Antibody Fv variants against an HNH endonuclease

The target was an HNH endonuclease from Hyphomicrobiales.

Target sequence: MPGTFRPKGAPSRKEQNREADDRRGSASKRGYNHRWSKARDTHLRRSPICIGCEAIGRTQAATVVDHVDPHHGDSAKFWDTSMWQSCCKWHHDSVKQQLEAMYAAGRIPLSELWLNSETAQRIATGLLG

Starting Fv, with its heavy chain (HC) and light chain (LC) each numbered sequentially: VH: QVQLQESGPGLVKPSETLSLTCTVSGFSIDGNLWHWVRQAPGKGLEWLGVINEFGFSEYNTPFTSRLTISVDTSKNQFSLKLSSVTAADTAVYYCARRKRGALDHWGQGTLVTVSS VL: EIVLTQSPDFQSVTPKEKVTITCRASQSIRDRLHWYQQKPDQSPKLLIKHATTLQSGIPSRFSGSGSGTDFTLTINSLEAEDAATYYCQQSETGLLTFGQGTKLEIK

A model of the two together, with the target as the first chain:
Amino acid sequence: MPGTFRPKGAPSRKEQNREADDRRGSASKRGYNHRWSKARDTHLRRSPICIGCEAIGRTQAATVVDHVDPHHGDSAKFWDTSMWQSCCKWHHDSVKQQLEAMYAAGRIPLSELWLNSETAQRIATGLLG
Amino acid sequence: QVQLQESGPGLVKPSETLSLTCTVSGFSIDGNLWHWVRQAPGKGLEWLGVINEFGFSEYNTPFTSRLTISVDTSKNQFSLKLSSVTAADTAVYYCARRKRGALDHWGQGTLVTVSS
Amino acid sequence: EIVLTQSPDFQSVTPKEKVTITCRASQSIRDRLHWYQQKPDQSPKLLIKHATTLQSGIPSRFSGSGSGTDFTLTINSLEAEDAATYYCQQSETGLLTFGQGTKLEIK
């Protein structure tokens, strides 16, 4: 079974900040990093505006492709492109982190992990206010 | 409207390779996960594997040595090849779209019979 | 591998009855459970996603409940067209699995 090479997710802030580039040492790992780099860039071209900012009436370039559903090393979750969302670093580090904590605690459903969700908007406006 | 259509030979001889294609219309293949699922006559649903436009694929464990799933984004198609077939591979084969965990669109299914 | 076990395997039912079908997972799948209906000679059709969310176009007599390991599909006031086989499916892991199916027939 492939190991866990998705550095993003609730368990590790370093994985959030250092996507797949922390993996080491094998041809399989190098091919994975290239595929991810291309896919990430493609998604950002297709969805170039932070969806969290857009939902609260702001326009900010997206620089991160965030996995809505924390994948914890599951490759099929990682590669489910219907669960990718474009966001700025602030939304990723501030709003998404809180949403993931709430989800892990069972306080919100999966649908609220989207950065344009009602919960996400309340968190974002509360932080900015 | 998204539509999926399976196509390929309905009869395959034992030991040969079963080959099917799913044509996706109404939407681009990009942005989703694409699955093959089969159902032997009178039996339940069996997941075979998944692919996306970026070359990610995974196969159900019993099929890892015989199954290849591929994608052709220029034709908006993905395909299945299952080698060394036996009568146990006789089934209706479905292609399906996975969106946010659920298989929300399915093809009509195509029966493939493995027989001499 | 996450095993999904449905109950019952088969049920003969009368129109207008309330029907429940259960799906039990071998380990927690949180809310990552989806329900499908398959009528004879047709493809499966998504009914319920994420345990409780009704898919667009599905009649409101269908509902889903549960989380963790125990899930229920409920048909309130069964109609004749609801005679079908019902499957649950989990997406907690990338390796999808289905329950064995529950066949409903009309008396």

All structures and binding effects described here were computed predictions, and none was measured.

Variant 1. HC R98G removed an arginine side chain from CDR-H3. The starting design could not be placed reliably on the target, so the arginine had no assignable contacts. The variant was predicted to associate more readily than the start and became the working design. It took up a defined pose, although HC G98 itself made no consistent contact with the target. The benefit was probably indirect, coming from less bulk and charge in a very basic loop or from a more flexible backbone.

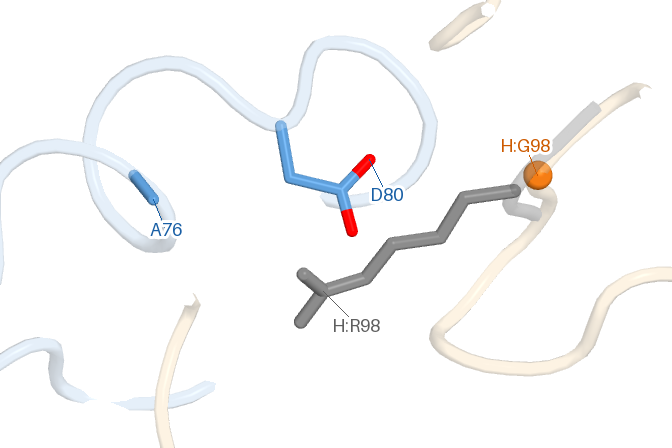
HC R98G near target A76 and D80, with the old side chain in gray, the new residue in orange and target residues in blue. Here and below, any dashes link polar atoms that lie close in one sampled model; a bond that most other predictions lack is treated as absent in the text.

Variant 2. HC F56Q put a polar amide in place of a CDR-H2 phenylalanine that lay against target S75, A76 and W79. Predicted binding was severely impaired, and the working design was retained. No reliable pose emerged with glutamine. At this stage the interface apparently depended on the phenyl ring, whose flat nonpolar face suits an alanine and a tryptophan.

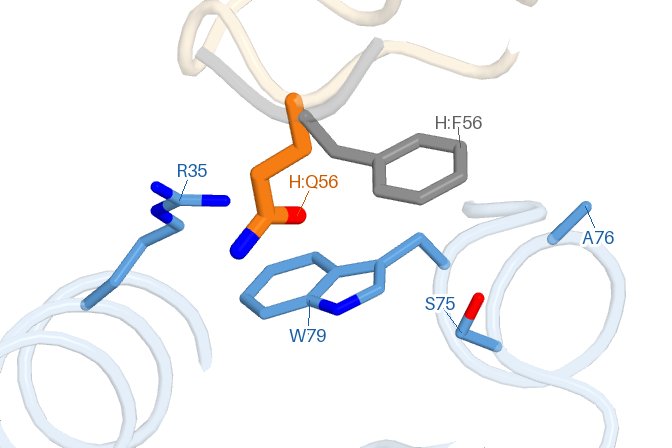
HC F56Q, overlaid on the earlier design's pose, with target R35, S75, A76 and W79.

Variant 3. LC R30I replaced a CDR-L1 arginine that formed a salt bridge with target D69 but also sat near the positive charge of target K77. In the predictions it performed on par with the working design and was not kept. The isoleucine only grazed target Y103. Elsewhere, LC E92 gained a salt bridge with target K77, and the HC F54 backbone gained a hydrogen bond to target R35. These additions and the relief of repulsion may have offset the lost salt bridge.

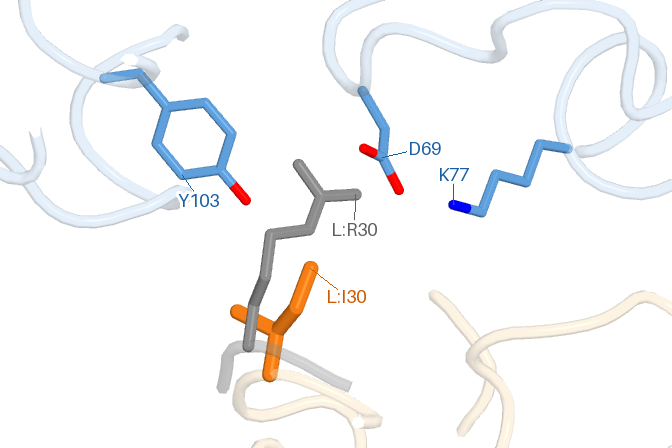
LC R30I with target D69, K77 and Y103.

Variant 4. LC G94A added a methyl group to a CDR-L3 glycine whose backbone formed a hydrogen bond with target D74. It was predicted to leave the Fv a much poorer binder than the working design and was dropped. The complex no longer had a dependable geometry. Such a large response to a small addition suggested either a lack of room or a backbone conformation that only glycine adopts easily.

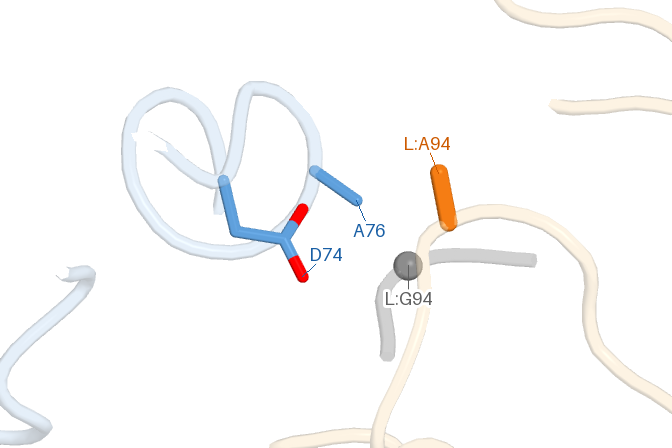
LC G94A with target D74 and A76.

Variant 5. HC K99D reversed the charge of a CDR-H3 lysine that made only glancing contact with target S82. The change sharply decreased predicted affinity, so the working design stood. With no trustworthy pose for the variant, contacts could not explain the size of the loss. One possibility was that a short carboxylate was costly to remove from water where it had no partner.

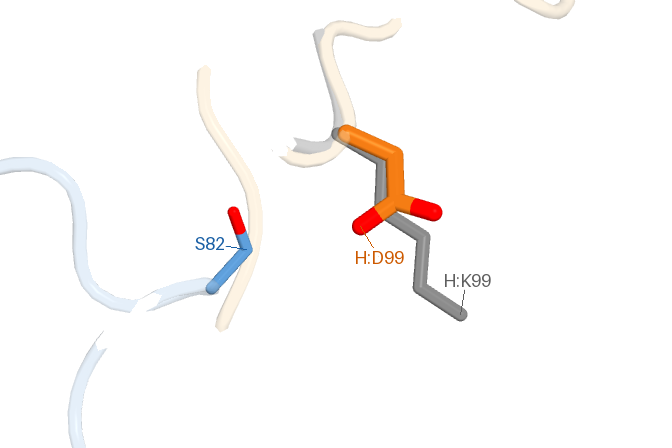
HC K99D, overlaid on the earlier design's pose, with target S82.

Variant 6. LC G94T placed a branched, hydroxyl-bearing side chain on the CDR-L3 glycine that bonded through its backbone to target D74. The variant was predicted to associate far less readily than the working design and was set aside. As with alanine, no binding mode could be assigned. A polar group offered no rescue, which supported the idea that the loop could not accommodate a side chain here.

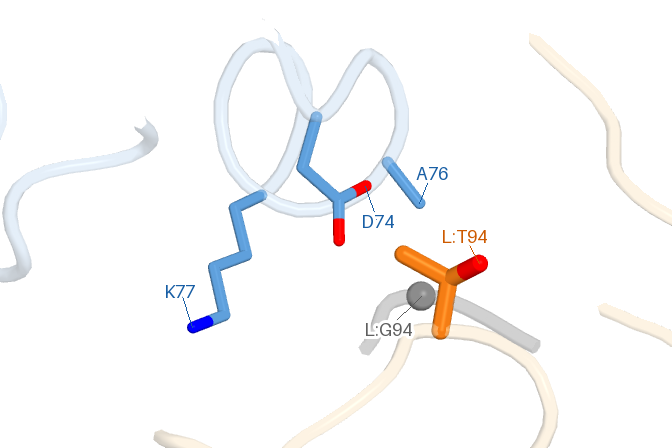
LC G94T with target D74, A76 and K77.

Variant 7. LC D31E lengthened a CDR-L1 aspartate that just reached target Y103 and L110. Modelled binding was improved, and this variant became the working design. The glutamate packed against both residues and formed hydrogen bonds to Y103 and the backbone of L110, while LC R30 lost its salt bridge with target D69. Since the charge was unchanged, the likely cause was reach: an extra methylene turned marginal contacts into close ones.

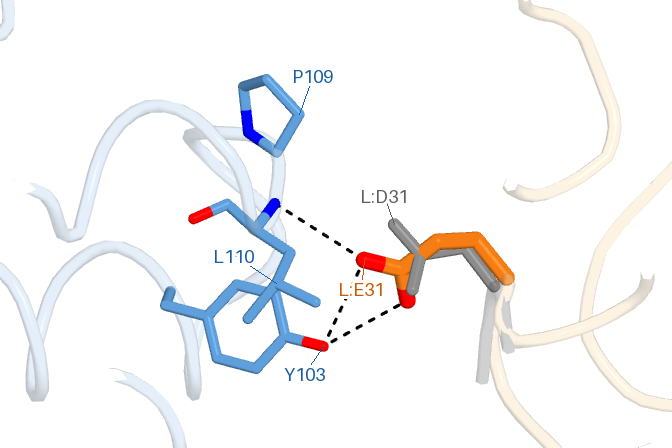
LC D31E with target Y103, P109 and L110.

Variant 8. HC K99Y introduced an aromatic ring at the CDR-H3 lysine that brushed target S82. It performed better than the working design in the predictions and was carried forward. The tyrosine rested against S82, and hydrogen bonds appeared from the HC G31 backbone to target T81 and from HC R100 to the backbone of target S82. Aspartate had also removed the positive charge, so the gain more plausibly came from a broad, neutral side chain seating against this target loop.

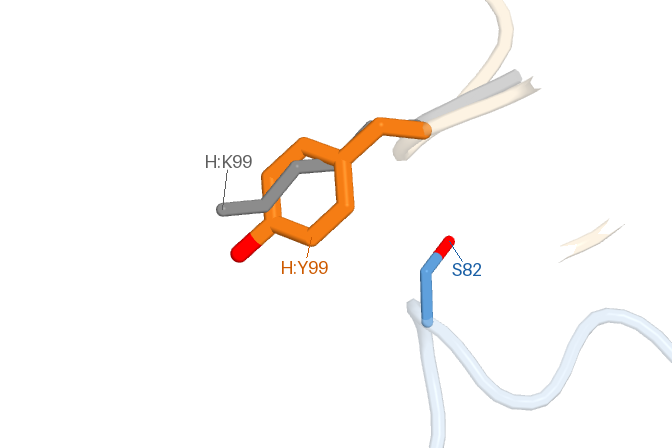
HC K99Y with target S82.

Variant 9. HC F56Q was tried with LC D31E and HC K99Y in place, where the phenylalanine still covered target S75, A76 and W79. It was predicted to make a far poorer binder than the working design and was not adopted. Again the Fv could not be positioned with confidence. The contacts added around target Y103 and S82 seemed insufficient to make up for the ring.

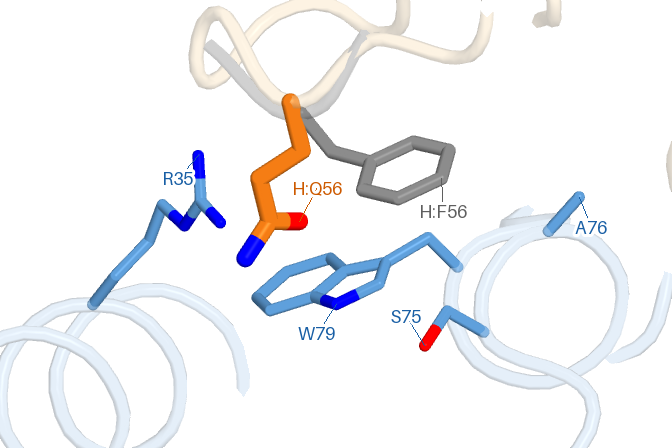
HC F56Q, superposed on the earlier design's pose, beside target R35, S75, A76 and W79.

Variant 10. LC T93N exchanged one small polar residue for another in CDR-L3, where the threonine lightly touched target D74 and K77. Computed affinity fell steeply relative to the working design, and threonine stayed. The variant had no well-defined pose, and the faint original contacts did not account for that. The branched threonine may have helped shape the loop that presented neighboring LC G94 to the target.

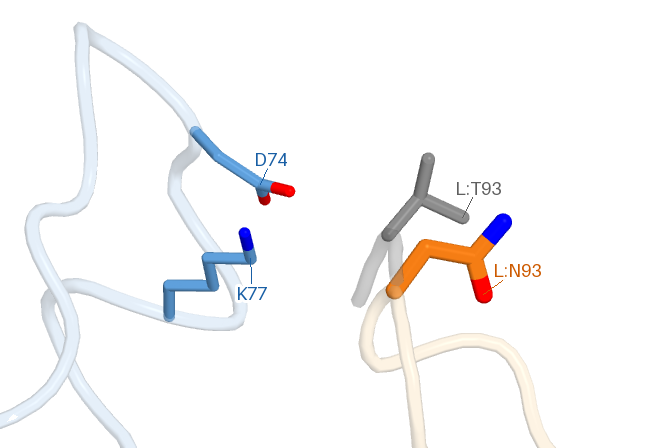
LC T93N with target D74 and K77.

Variant 11. HC F56Y added a hydroxyl to the CDR-H2 ring lying on target S75, A76 and W79. The variant was predicted to associate much less readily than the working design and was discarded. Tyrosine contacted the same residues, but the pose shifted. The hydrogen bonds from HC G31 to target T81 and from HC R100 to the target S82 backbone disappeared, as did the packing of LC E31 against target Y103. Accommodating the hydroxyl probably displaced the Fv, so an aromatic ring alone was not enough.

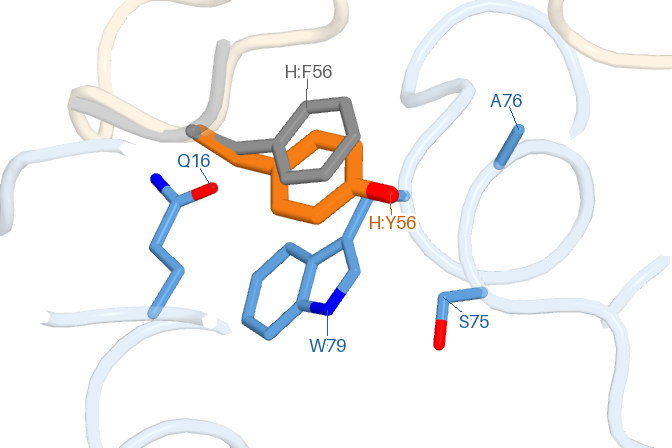
HC F56Y, with the earlier binder laid onto the new pose, beside target Q16, S75, A76 and W79.

Variant 12. HC F54W enlarged a CDR-H2 phenylalanine nestled among target A39, T42, W79, T81 and W84. Predicted binding was impaired, and the working design was unchanged. The tryptophan kept A39, T42 and W79, reached target K38 and made a backbone hydrogen bond to target R35, but gave up T81 and W84. LC E92 gained a salt bridge with target K77. However, target R46 lost its packing with HC D30 and its salt bridge with HC E53, and LC G94 lost its bond to target D74. The indole appeared too large to sit where the phenyl ring had.

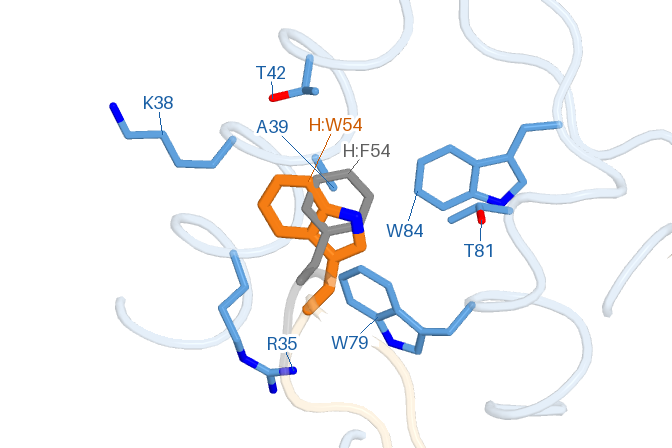
HC F54W with target R35, K38, A39, T42, W79, T81 and W84.

Variant 13. HC G101D placed a carboxylate on a CDR-H3 glycine that had scant contact with target D80. The variant outperformed the working design in the predictions and replaced it. The aspartate formed a salt bridge with target K77, which also gained a hydrogen bond from the LC S91 backbone and was no longer close to the like charge of LC R30. Satisfying this lysine apparently outweighed the costs: the new acid lay near target D69, and HC R100 lost both its packing on target S82 and its bond to that residue's backbone.

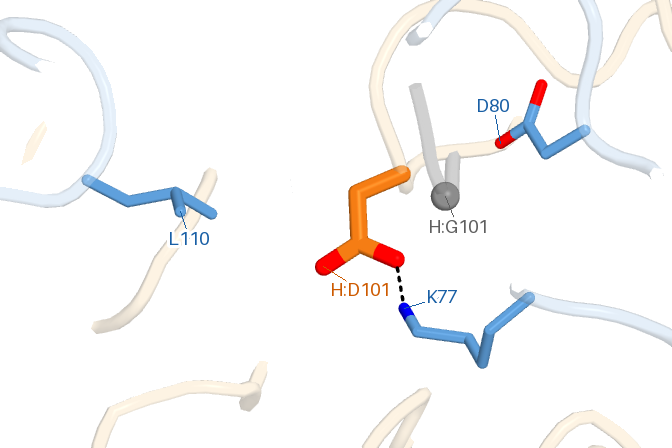
HC G101D with target K77, D80 and L110.

Variant 14. HC F56Q was made in the design carrying HC G101D, again replacing a ring in contact with target S75, A76 and W79. It was predicted to leave binding about level with the working design and was not carried forward. The glutamine packed against W79 alone. HC N52 and HC E53 closed onto target T81, the latter with a hydrogen bond, while HC F54 lost contact with W79 and HC G31 lost its backbone pairing with target S82. Only HC G101D distinguished this from variant 9, so the anchor at target K77 probably let the interface survive a rearrangement of CDR-H2.

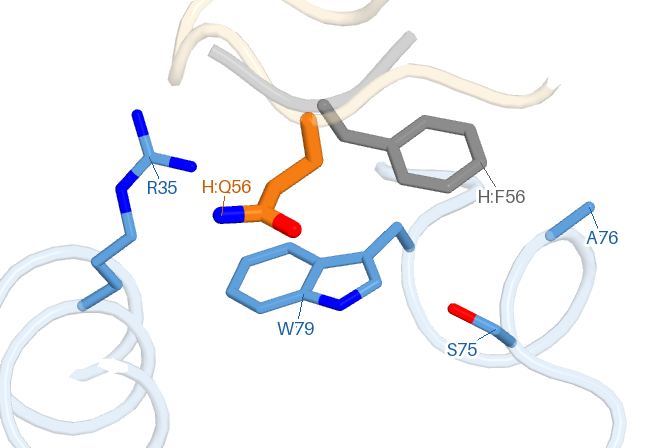
HC F56Q with target R35, S75, A76 and W79.

Variant 15. HC R100K preserved the charge of a CDR-H3 arginine that lay against target M83 and W114 and bonded through its own backbone to target S82. The change did not appreciably alter predicted affinity, and the working design kept arginine. Lysine reproduced these contacts, and LC R32 gained packing against target L110. The position seemed to rely on its backbone and a long aliphatic stem more than on the guanidinium group.

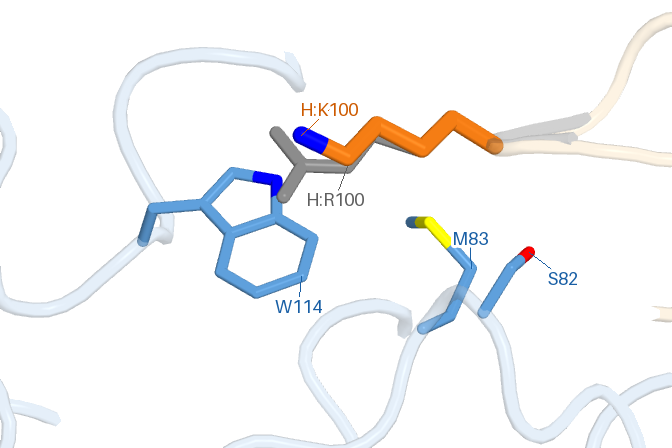
HC R100K with target S82, M83 and W114.

Variant 16. HC R100P put a cyclic residue in place of the same arginine, which contacted target S82, M83 and W114. The variant was predicted to associate far less readily than the working design and was rejected. No credible pose was obtained. Proline lacks a backbone NH, restricts the loop and has little reach, so it probably disrupted the features that lysine had preserved.

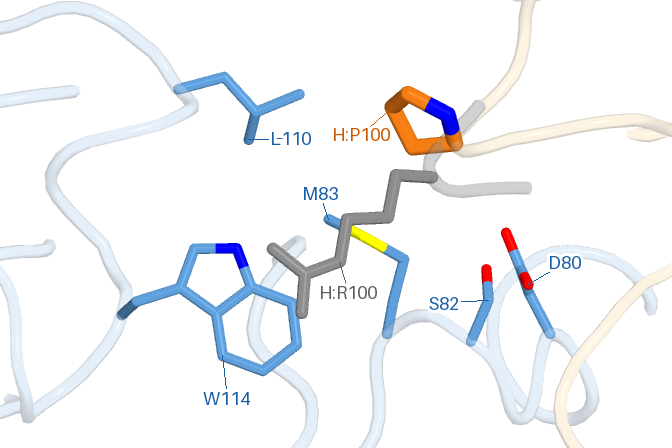
HC R100P with target D80, S82, M83, L110 and W114.

The best design overall was variant 13, which carried HC R98G + HC K99Y + HC G101D + LC D31E. It was predicted to bind far better than the start, and its interface was modelled with confidence.

Its sequence: VH: QVQLQESGPGLVKPSETLSLTCTVSGFSIDGNLWHWVRQAPGKGLEWLGVINEFGFSEYNTPFTSRLTISVDTSKNQFSLKLSSVTAADTAVYYCARGYRDALDHWGQGTLVTVSS VL: EIVLTQSPDFQSVTPKEKVTITCRASQSIRERLHWYQQKPDQSPKLLIKHATTLQSGIPSRFSGSGSGTDFTLTINSLEAEDAATYYCQQSETGLLTFGQGTKLEIK

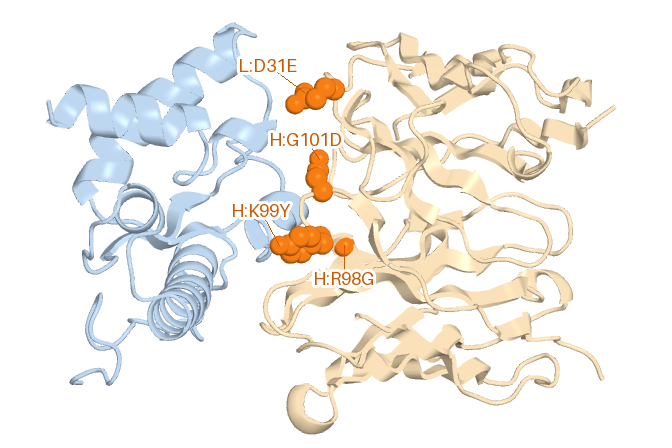
The whole final complex, with the target in pale blue, the Fv in pale orange and the side chains that differ from the start as orange spheres.

Taken together, the predictions favored a binder that followed the target from D74 to W84 and held the surfaces on either side. In CDR-H2, they preferred phenylalanine at HC 54, against target A39, T42, W79, T81 and W84, and phenylalanine was the safest choice at HC 56, over target S75, A76 and W79. The acids HC D30 and HC E53 paired with target R46. HC G31, HC N32 and HC N52 supplied hydrogen bonds to target S82, T81 and W79, respectively, and HC L33 covered target D80, although none of these supporting positions was varied.

In CDR-H3, the predictions favored glycine at HC 98, tyrosine at HC 99 against target S82, a long arginine or lysine at HC 100 across target M83 and W114, and aspartate at HC 101 for target K77. On the light chain, they favored glutamate at LC 31 to reach target Y103, supported by LC R32 at target D69 and Y103 and by LC H50 at target L110. CDR-L3 fared best with LC T93 and LC G94 intact, presenting the backbones of LC S91 and LC G94 to target K77 and D74.

The predictions disfavored a side chain at LC 94, asparagine at LC 93, aspartate at HC 99, proline at HC 100, and enlargement of either CDR-H2 phenylalanine. Glutamine at HC 56 was tolerated only once HC D101 was present, and even then it brought no predicted gain.